Q: The target is a DUF4250 domain-containing protein from Bacteroidales: MTLFSLRSDFFNLYLNTMELPKDPMMLYSVINMKLRDNYKSLDELCKKEDVERASIEKQLATAGFEYSPEHNKFW

The starting binder is a nanobody: QVQLVESGGGMVQPGGSLRLSCAASGFTDGVYASAWVRRAPGKGPEWVSTIRDESGKTYYADSVKGRFTISRDNAKNTLYLQMNSLKPEDTALYYCARITDYYDGDRQDMIIYWGQGTQVTVSS

In silico complex, binder last:
């Protein structure tokens, strides 16, 4: 539920695909949704989705978000 | 009811300046960060800038660094984007976003609230 906003058309595009967004804000939203719902850690997500953890962290850090293992989310 | 209202868009010639505002009301939860995201016709969303609430640290997309400045006035609960040296490529609908904590009874989550957008058109 809670990842949706008044602009749900942005999220519907990304929620209906398995590809990770290139835009940092959309990536932030999708990654946090997957960590909340599907994976217990960023490492698990990266292994299962076949993506490089360092790439995800770099892209989100550029926009000001860092991974918290304690909360299993970027913030 | 929570609300984000953008303003300050308009038409401007290349090299011109605009200052966008985003007034927030109705929020009872803590603000973690605020951002500007734009969407050009026929394109997907493009992150522009972030400001972190606690630290005030700012972040910019490479395409706008040195030209745009994000700021916030906490007393007015308003987010700003000063846009200088505007280019035709900056033409887009500009949305403000507010990132907050959210608790839905079962989980604590991060939610992004979006405004309706304000149009910026850079054209000769």
């Amino acid at each position: 539920m809670t990842l949706f906003s008044l602009r749900s058309d942005f999220f519907n595009l990304y929620l209906n695909t398995m590809e990770l967004p290139k835009d940092p804000m959309m990536l932030y939203s999708v990654i946090n949704m997957k960590l909340r719902d599907n994976y217990k850690s960023l490492d698990e997500l990266c292994k299962k989705e076949d993506v490089e953890r360092a790439s995800i962290e770099k892209q989100l850090a550029t926009a000001g978000f860092e991974y918290s293992p304690e909360h299993n989310k970027f913030w | 009811q929570v609300q984000l209202v953008e303003s300050g868009g308009g038409m401007v010639q290349p090299g011109g300046s605009l200052r966008l505002s985003c007034a927030a009301s109705g929020f009872t939860d803590g603000v973690y960060a605020s951002a500007w995201v734009r969407r050009a016709p026929g394109k997907g969303p493009e992150w522009v800038s972030t400001i972190r609430d606690e630290s005030g640290k700012t972040y910019y997309a490479d395409s706008v660094k040195g030209r745009f400045t994000i700021s916030r006035d906490n007393a007015k609960n308003t987010l700003y984007l000063q846009m200088n040296s505007l280019k035709p490529e900056d033409t887009a609908l500009y949305y403000c976003a507010r990132i907050t904590d959210y608790y839905d009874g079962d989980r604590q989550d991060m939610i992004i609230y979006w405004g309706q957008g304000t149009q910026v058109t850079v054209s000769s």

Where do they meet?

A: On a largely helical patch of the target, including Met25, Met26, Tyr28, Arg36 and Ala63, plus loop residues such as Gly64, Phe65, Lys73 and Trp75. The nanobody uses its framework and all three CDR loops. Numbering is sequential along each chain. All structures and outcomes here are computed, with no measurements behind them.

Q: Is I99Y worth making in the binder?

A: Probably not; predicted binding falls sharply. Ile99 in CDR3 rests against target Met25, Tyr28 and Phe65, and with tyrosine no reliable binding pose emerges. The larger ring may not fit among those side chains.

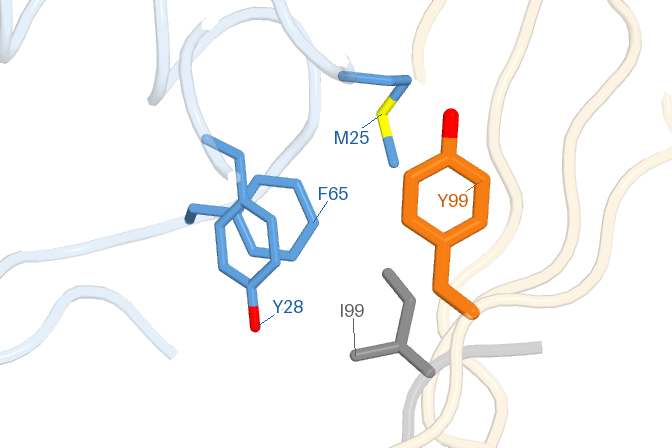
I99Y near target Met25, Tyr28 and Phe65, with the old side chain gray, the new one orange and target residues blue. These views use one predicted model apiece and draw its polar contacts as dashes; only those that persist from model to model count as bonds in the text.

Q: If I introduce Y59T, does binding go down?

A: Yes, a large drop is predicted. Tyr59 in CDR2 lies against target Ala63 and Gly64. The variant cannot be placed with confidence, perhaps because threonine is too short to cover them.

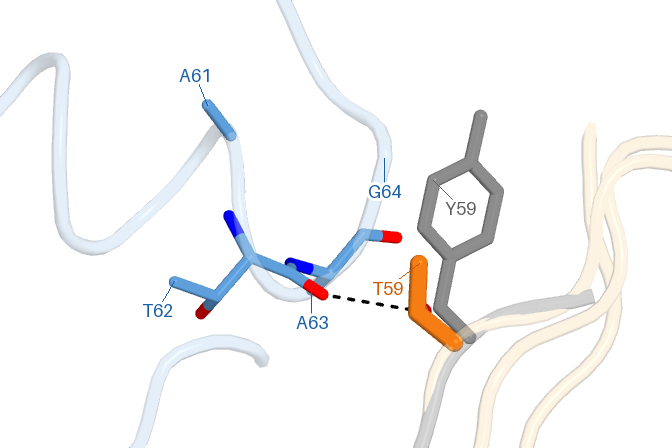
Y59T beside target Ala61 through Gly64.

Q: Is binding enhanced by R107G/I111K?

A: No, it is predicted to weaken. In CDR3, Arg107 hydrogen-bonds to the backbone of target Arg36 and forms a salt bridge with target Asp37, while Ile111 touches target Thr2. The variant has no dependable pose, and this design cannot separate the two substitutions.

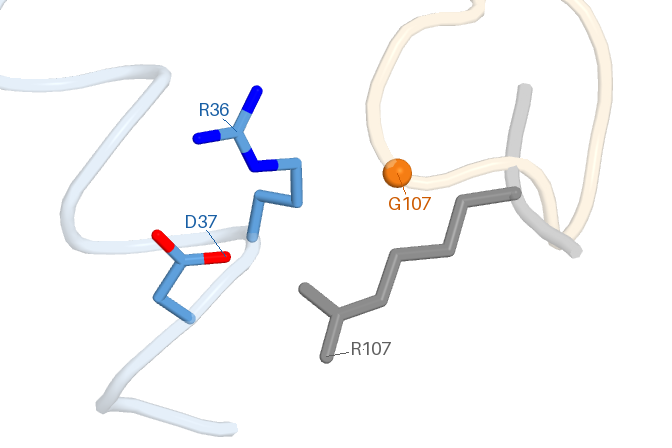
R107G beside target Arg36 and Asp37.

Q: Would Y59H/Y113F be worthwhile?

A: Probably not; modelled binding is far weaker. The pair replaces the tyrosine covering target Ala63 and Gly64 and another that only grazes target Ser5. Position 59 is the likelier cause, given Y59T, but no trustworthy pose supports that inference.

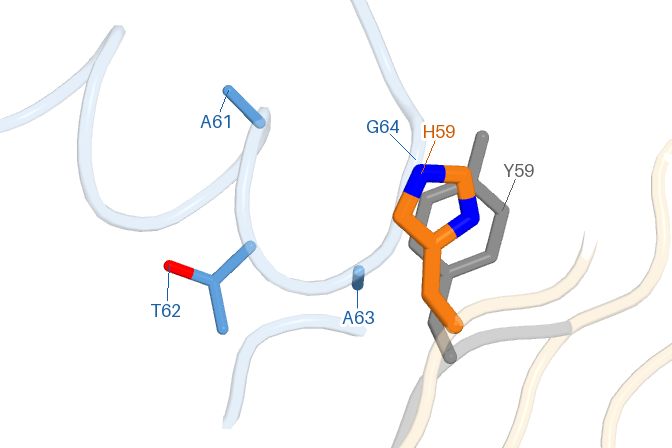
Y59H beside target Ala61 through Gly64.

Q: Does binding drop with Y59F?

A: No, it is predicted to hold steady. Phenylalanine keeps the contacts with target Ala63 and Gly64, suggesting that the ring matters and the hydroxyl is dispensable. The starting design remains the parent, the best so far and the basis for comparison.

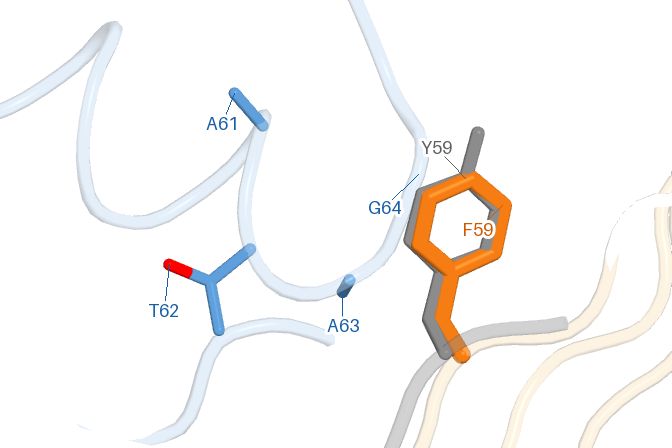
Y59F beside target Ala61 through Gly64.

Q: Does T50W strengthen binding?

A: No, predicted binding is greatly diminished. Thr50 in CDR2 hydrogen-bonds to the backbone of target Ala63. Tryptophan removes that hydroxyl and probably crowds the site; no convincing complex results.

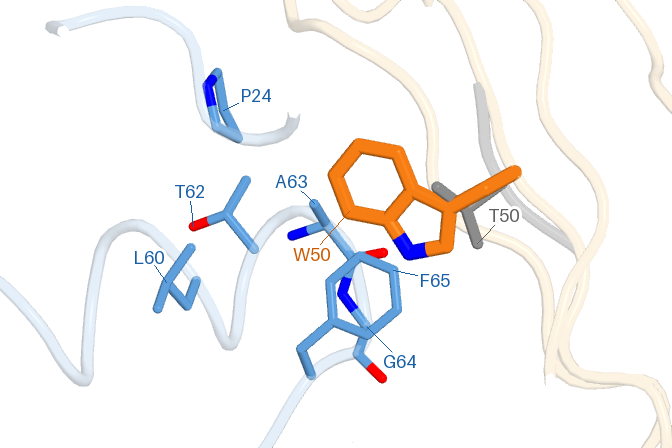
T50W laid onto the parent's pose, near target Pro24, Ala63 and Phe65.

Q: What about Y32S, is it worth it?

A: Probably, yes. A gain in binding is predicted. Tyr32 in CDR1 contacts target Phe65 and Trp75 and hydrogen-bonds to the latter's backbone, whereas serine only brushes that tryptophan. Binder Tyr95 also loses target Phe10. These losses do not explain the gain. Y32S is carried forward in the new parent.

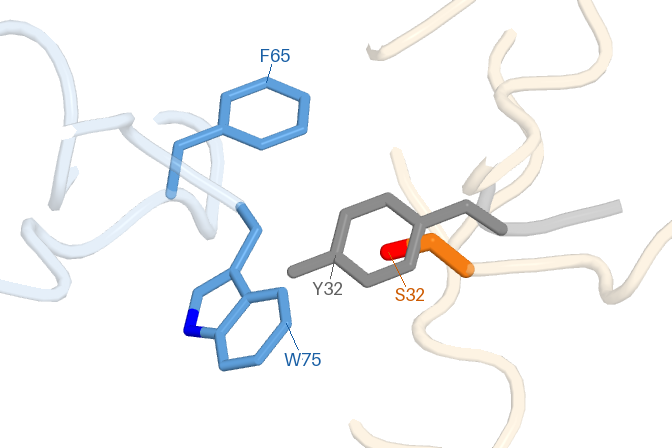
Y32S beside target Phe65 and Trp75.

Q: If I add R107G/M110S, does binding go down?

A: No, it is expected to stay about level. Gly107 gives up target Arg36 and Asp37. Binder Met110 lies against target Tyr28, Lys73 and Trp75, and serine instead hydrogen-bonds to the first two. Binder Asp109 gains a backbone hydrogen bond to target Lys73. The new bonds may offset the losses, or the lost contacts may matter little.

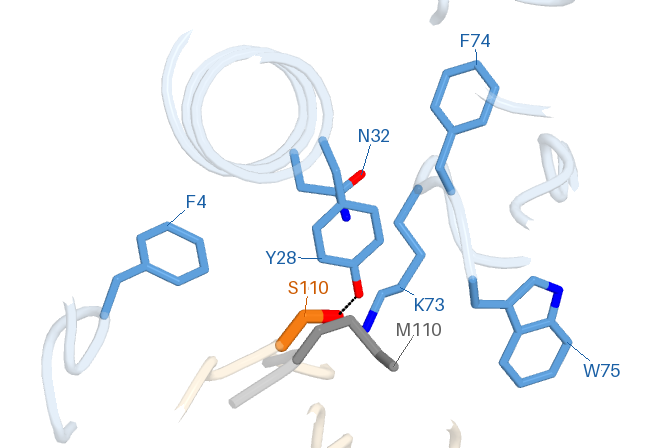
M110S near target Tyr28, Lys73 and Trp75.

Q: Is binding enhanced by M110W?

A: No, it is essentially unaltered in the prediction. Tryptophan keeps target Tyr28 and trades Lys73 and Trp75 for the target's Asn32, Met33 and Arg36. There seems to be room for a large side chain to settle elsewhere.

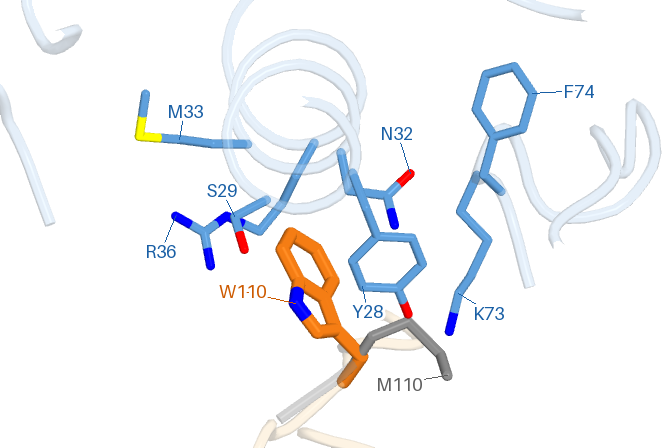
M110W near target Tyr28, Asn32, Met33 and Arg36.

Q: Is R107A worth making?

A: Not for binding; no change is expected. Alanine loses the hydrogen bond to target Arg36 and the salt bridge to Asp37, but also removes a positive charge beside that target arginine, which may compensate. This tolerance points to I111K as the trouble in R107G/I111K, although the parent differs.

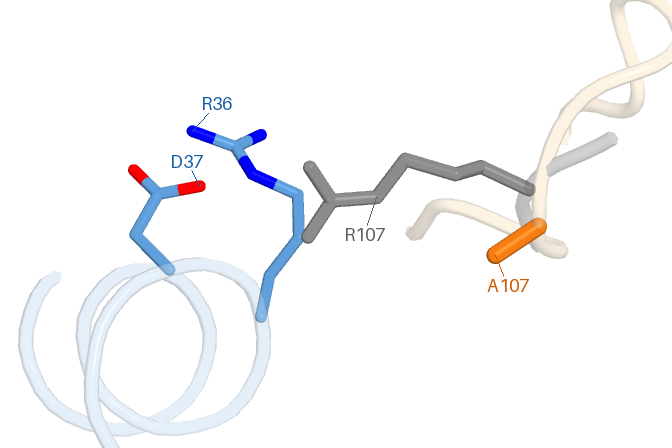
R107A beside target Arg36 and Asp37.

Q: Does I112L lower binding?

A: Yes, predicted binding drops steeply. Ile112 in CDR3 sits against target Met25 and Tyr28. Leucine only skims target Arg7, Met25, Met26 and Ser29. The two side chains are the same size, so the fit probably depends on where they branch.

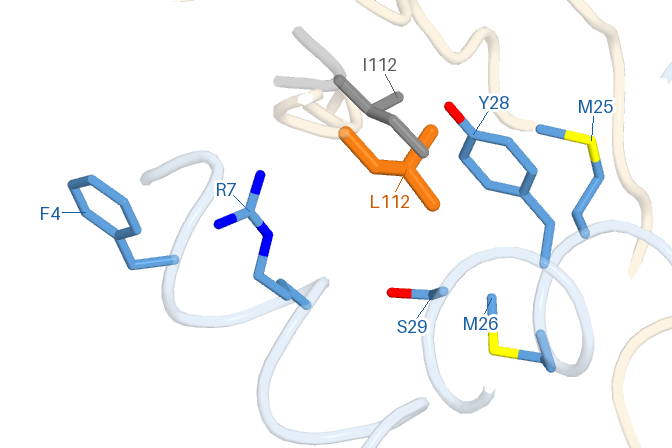
I112L near target Met25, Met26, Tyr28 and Ser29.

Q: Does M110L improve binding?

A: No, computed binding is about the same. Leucine retains target Lys73 and Trp75 but lets go of Tyr28. Binder position 110 appears to accept quite different shapes, and the parent keeps its methionine.

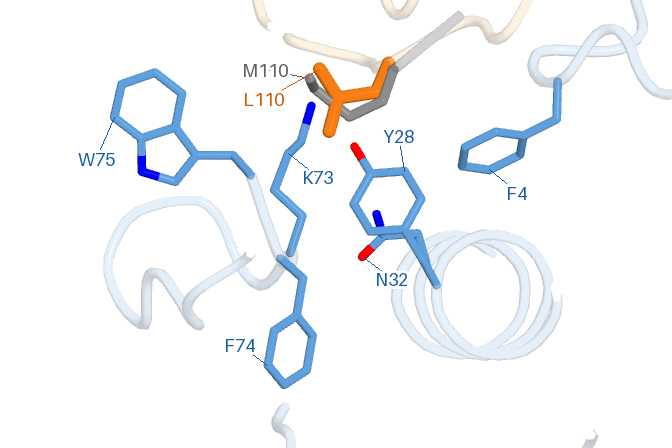
M110L near target Tyr28, Lys73 and Trp75.

Q: Would T50Y pay off?

A: Probably not; a large loss of binding is predicted, with no reliable pose. Tyrosine has a hydroxyl, but likely holds it too far out to replace threonine's bond to target Ala63. As with tryptophan, bulk is a plausible problem.

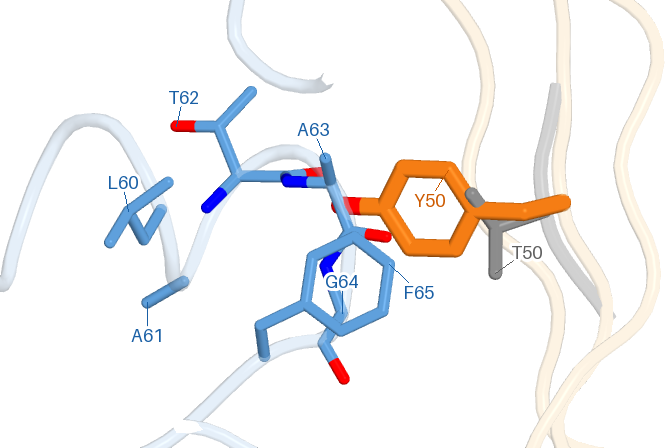
T50Y laid onto the parent's pose, near target Ala63, Gly64 and Phe65.

Q: With I99F/I112F, does binding go down?

A: Yes, by a wide margin in the prediction. Both isoleucines contact target Met25 and Tyr28, and the variant cannot be confidently positioned. Two rings may overfill that patch, though neither substitution can be blamed individually.

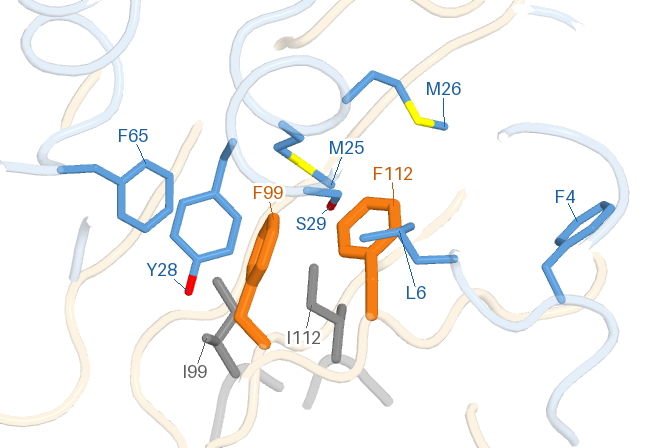
I99F/I112F near target Met25, Tyr28 and Phe65.

Q: Is binding enhanced by Y59M?

A: No, it is predicted to be much weaker. The ring against target Ala63 and Gly64 is gone, and the pose becomes uncertain. Since phenylalanine is tolerated, a flat aromatic face seems to matter beyond hydrophobicity alone.

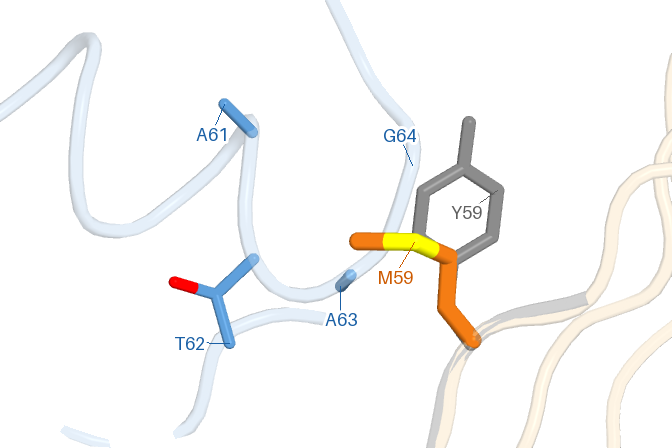
Y59M laid onto the parent's pose, beside target Ala61 through Gly64.

Q: Is D101P worth a try?

A: Probably, yes. A large gain in binding is predicted. Asp101 in CDR3 forms a salt bridge with target Lys73; proline instead rests on target Trp75. Binder Gln108 also gains contact with that tryptophan, and binder Asp109 with target Arg36, while framework Trp47 and Trp114 lose target Thr62 and Arg7, respectively. Proline restricts the backbone and may hold the loop in a favorable shape. D101P joins Y32S in the parent.

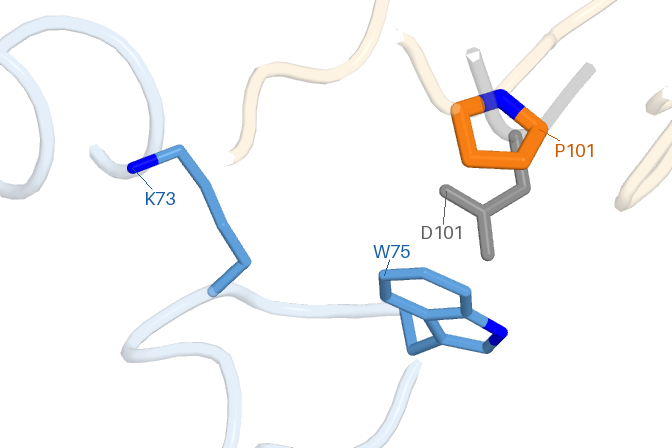
D101P beside target Lys73 and Trp75.

Q: If I introduce D29G/A97L, does binding fall?

A: No, predicted binding goes up. Binder position 29 makes no lasting target contact before or after. Binder Ala97 scarcely reaches target Met25, whereas leucine packs against it. Binder Ile112 loses that methionine, and Trp114 regains target Arg7. Better hydrophobic filling is a plausible cause, but an effect of glycine on CDR1 cannot be excluded. Both substitutions enter the parent.

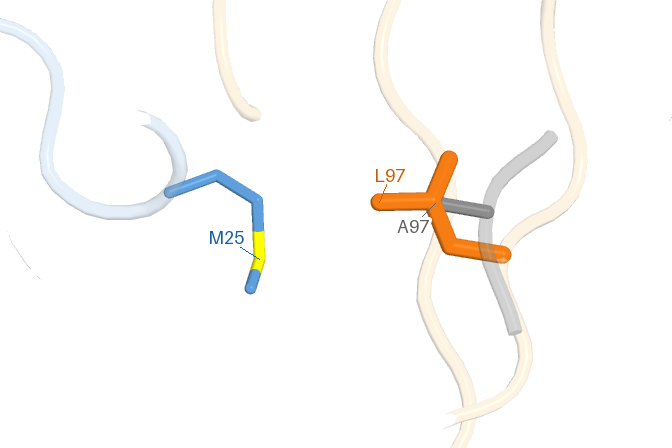
A97L beside target Met25.

Q: Does Y59H/M110A enhance binding?

A: No, modelled binding is greatly diminished. Histidine still contacts target Ala63 and Gly64 and adds Thr62, while alanine keeps little of methionine's contact with target Lys73 and Trp75. Binder Arg107 loses its hydrogen bond to target Arg36, though binder Asp109 gains a salt bridge to target Lys73. Earlier designs cast more suspicion on position 59, but the contacts do not settle it.

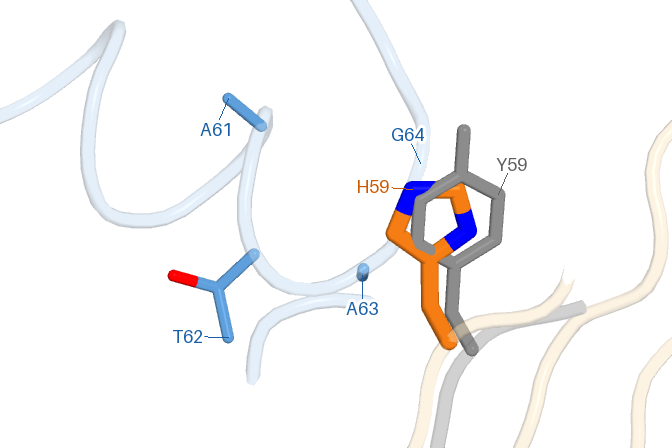
Y59H beside target Ala61 through Gly64.

Q: Is D109W worthwhile?

A: Probably not; binding is predicted to fall. Tryptophan still touches target Arg36 but cannot form aspartate's salt bridge, and binder Pro101 loses target Trp75. A negative charge probably suits this spot better than bulk.

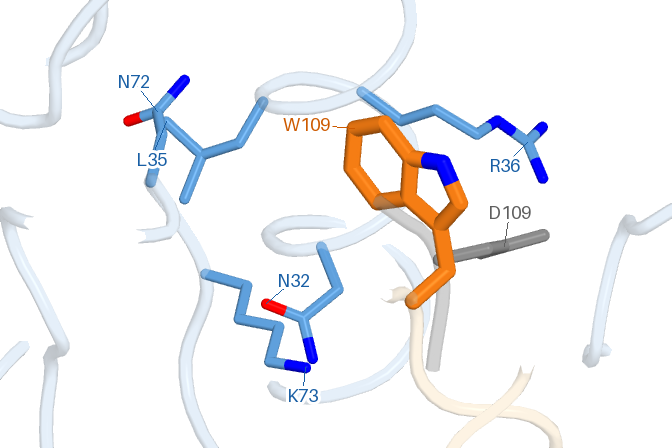
D109W near target Asn32, Arg36 and Lys73.

Q: Which design is best overall?

A: The one carrying D29G/Y32S/A97L/D101P, with a confidently modelled interface and far better predicted binding than the start: QVQLVESGGGMVQPGGSLRLSCAASGFTGGVSASAWVRRAPGKGPEWVSTIRDESGKTYYADSVKGRFTISRDNAKNTLYLQMNSLKPEDTALYYCLRITPYYDGDRQDMIIYWGQGTQVTVSS

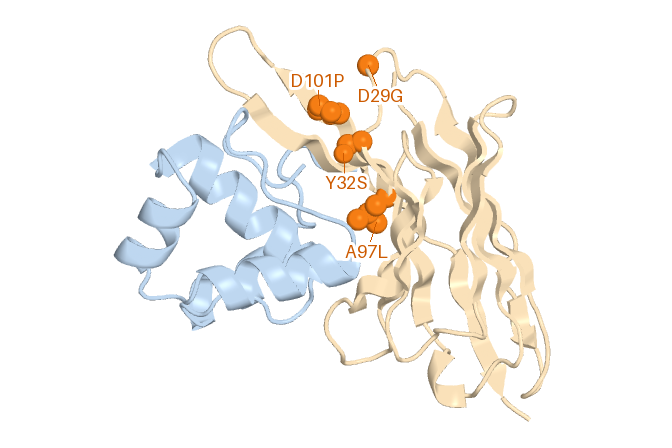
The final complex, with the target pale blue, the binder pale orange and side chains that differ from the start as orange spheres.

Q: What does this target want from a binder?

A: The predictions favor closely fitting aliphatic side chains around target Met25, Tyr28 and Phe65: isoleucine at binder positions 99 and 112, and leucine at 97, which is seen only together with Gly29. Along target Ala63 and Gly64, they favor a small hydrogen-bonding threonine at binder position 50 and tyrosine or phenylalanine at 59. They also favor Pro101 against target Trp75, serine over tyrosine at 32, and Asp109 opposite target Arg36. Framework residues such as Arg39, Trp47 and Trp114 supply further contacts, but are never varied.

Binder positions 107 and 110 look comparatively forgiving. The changes to avoid, by these predictions, are aromatic bulk at 50 or 99, altered branching at 112, loss of the six-membered ring at 59, and trading the charge at 109 for a large ring.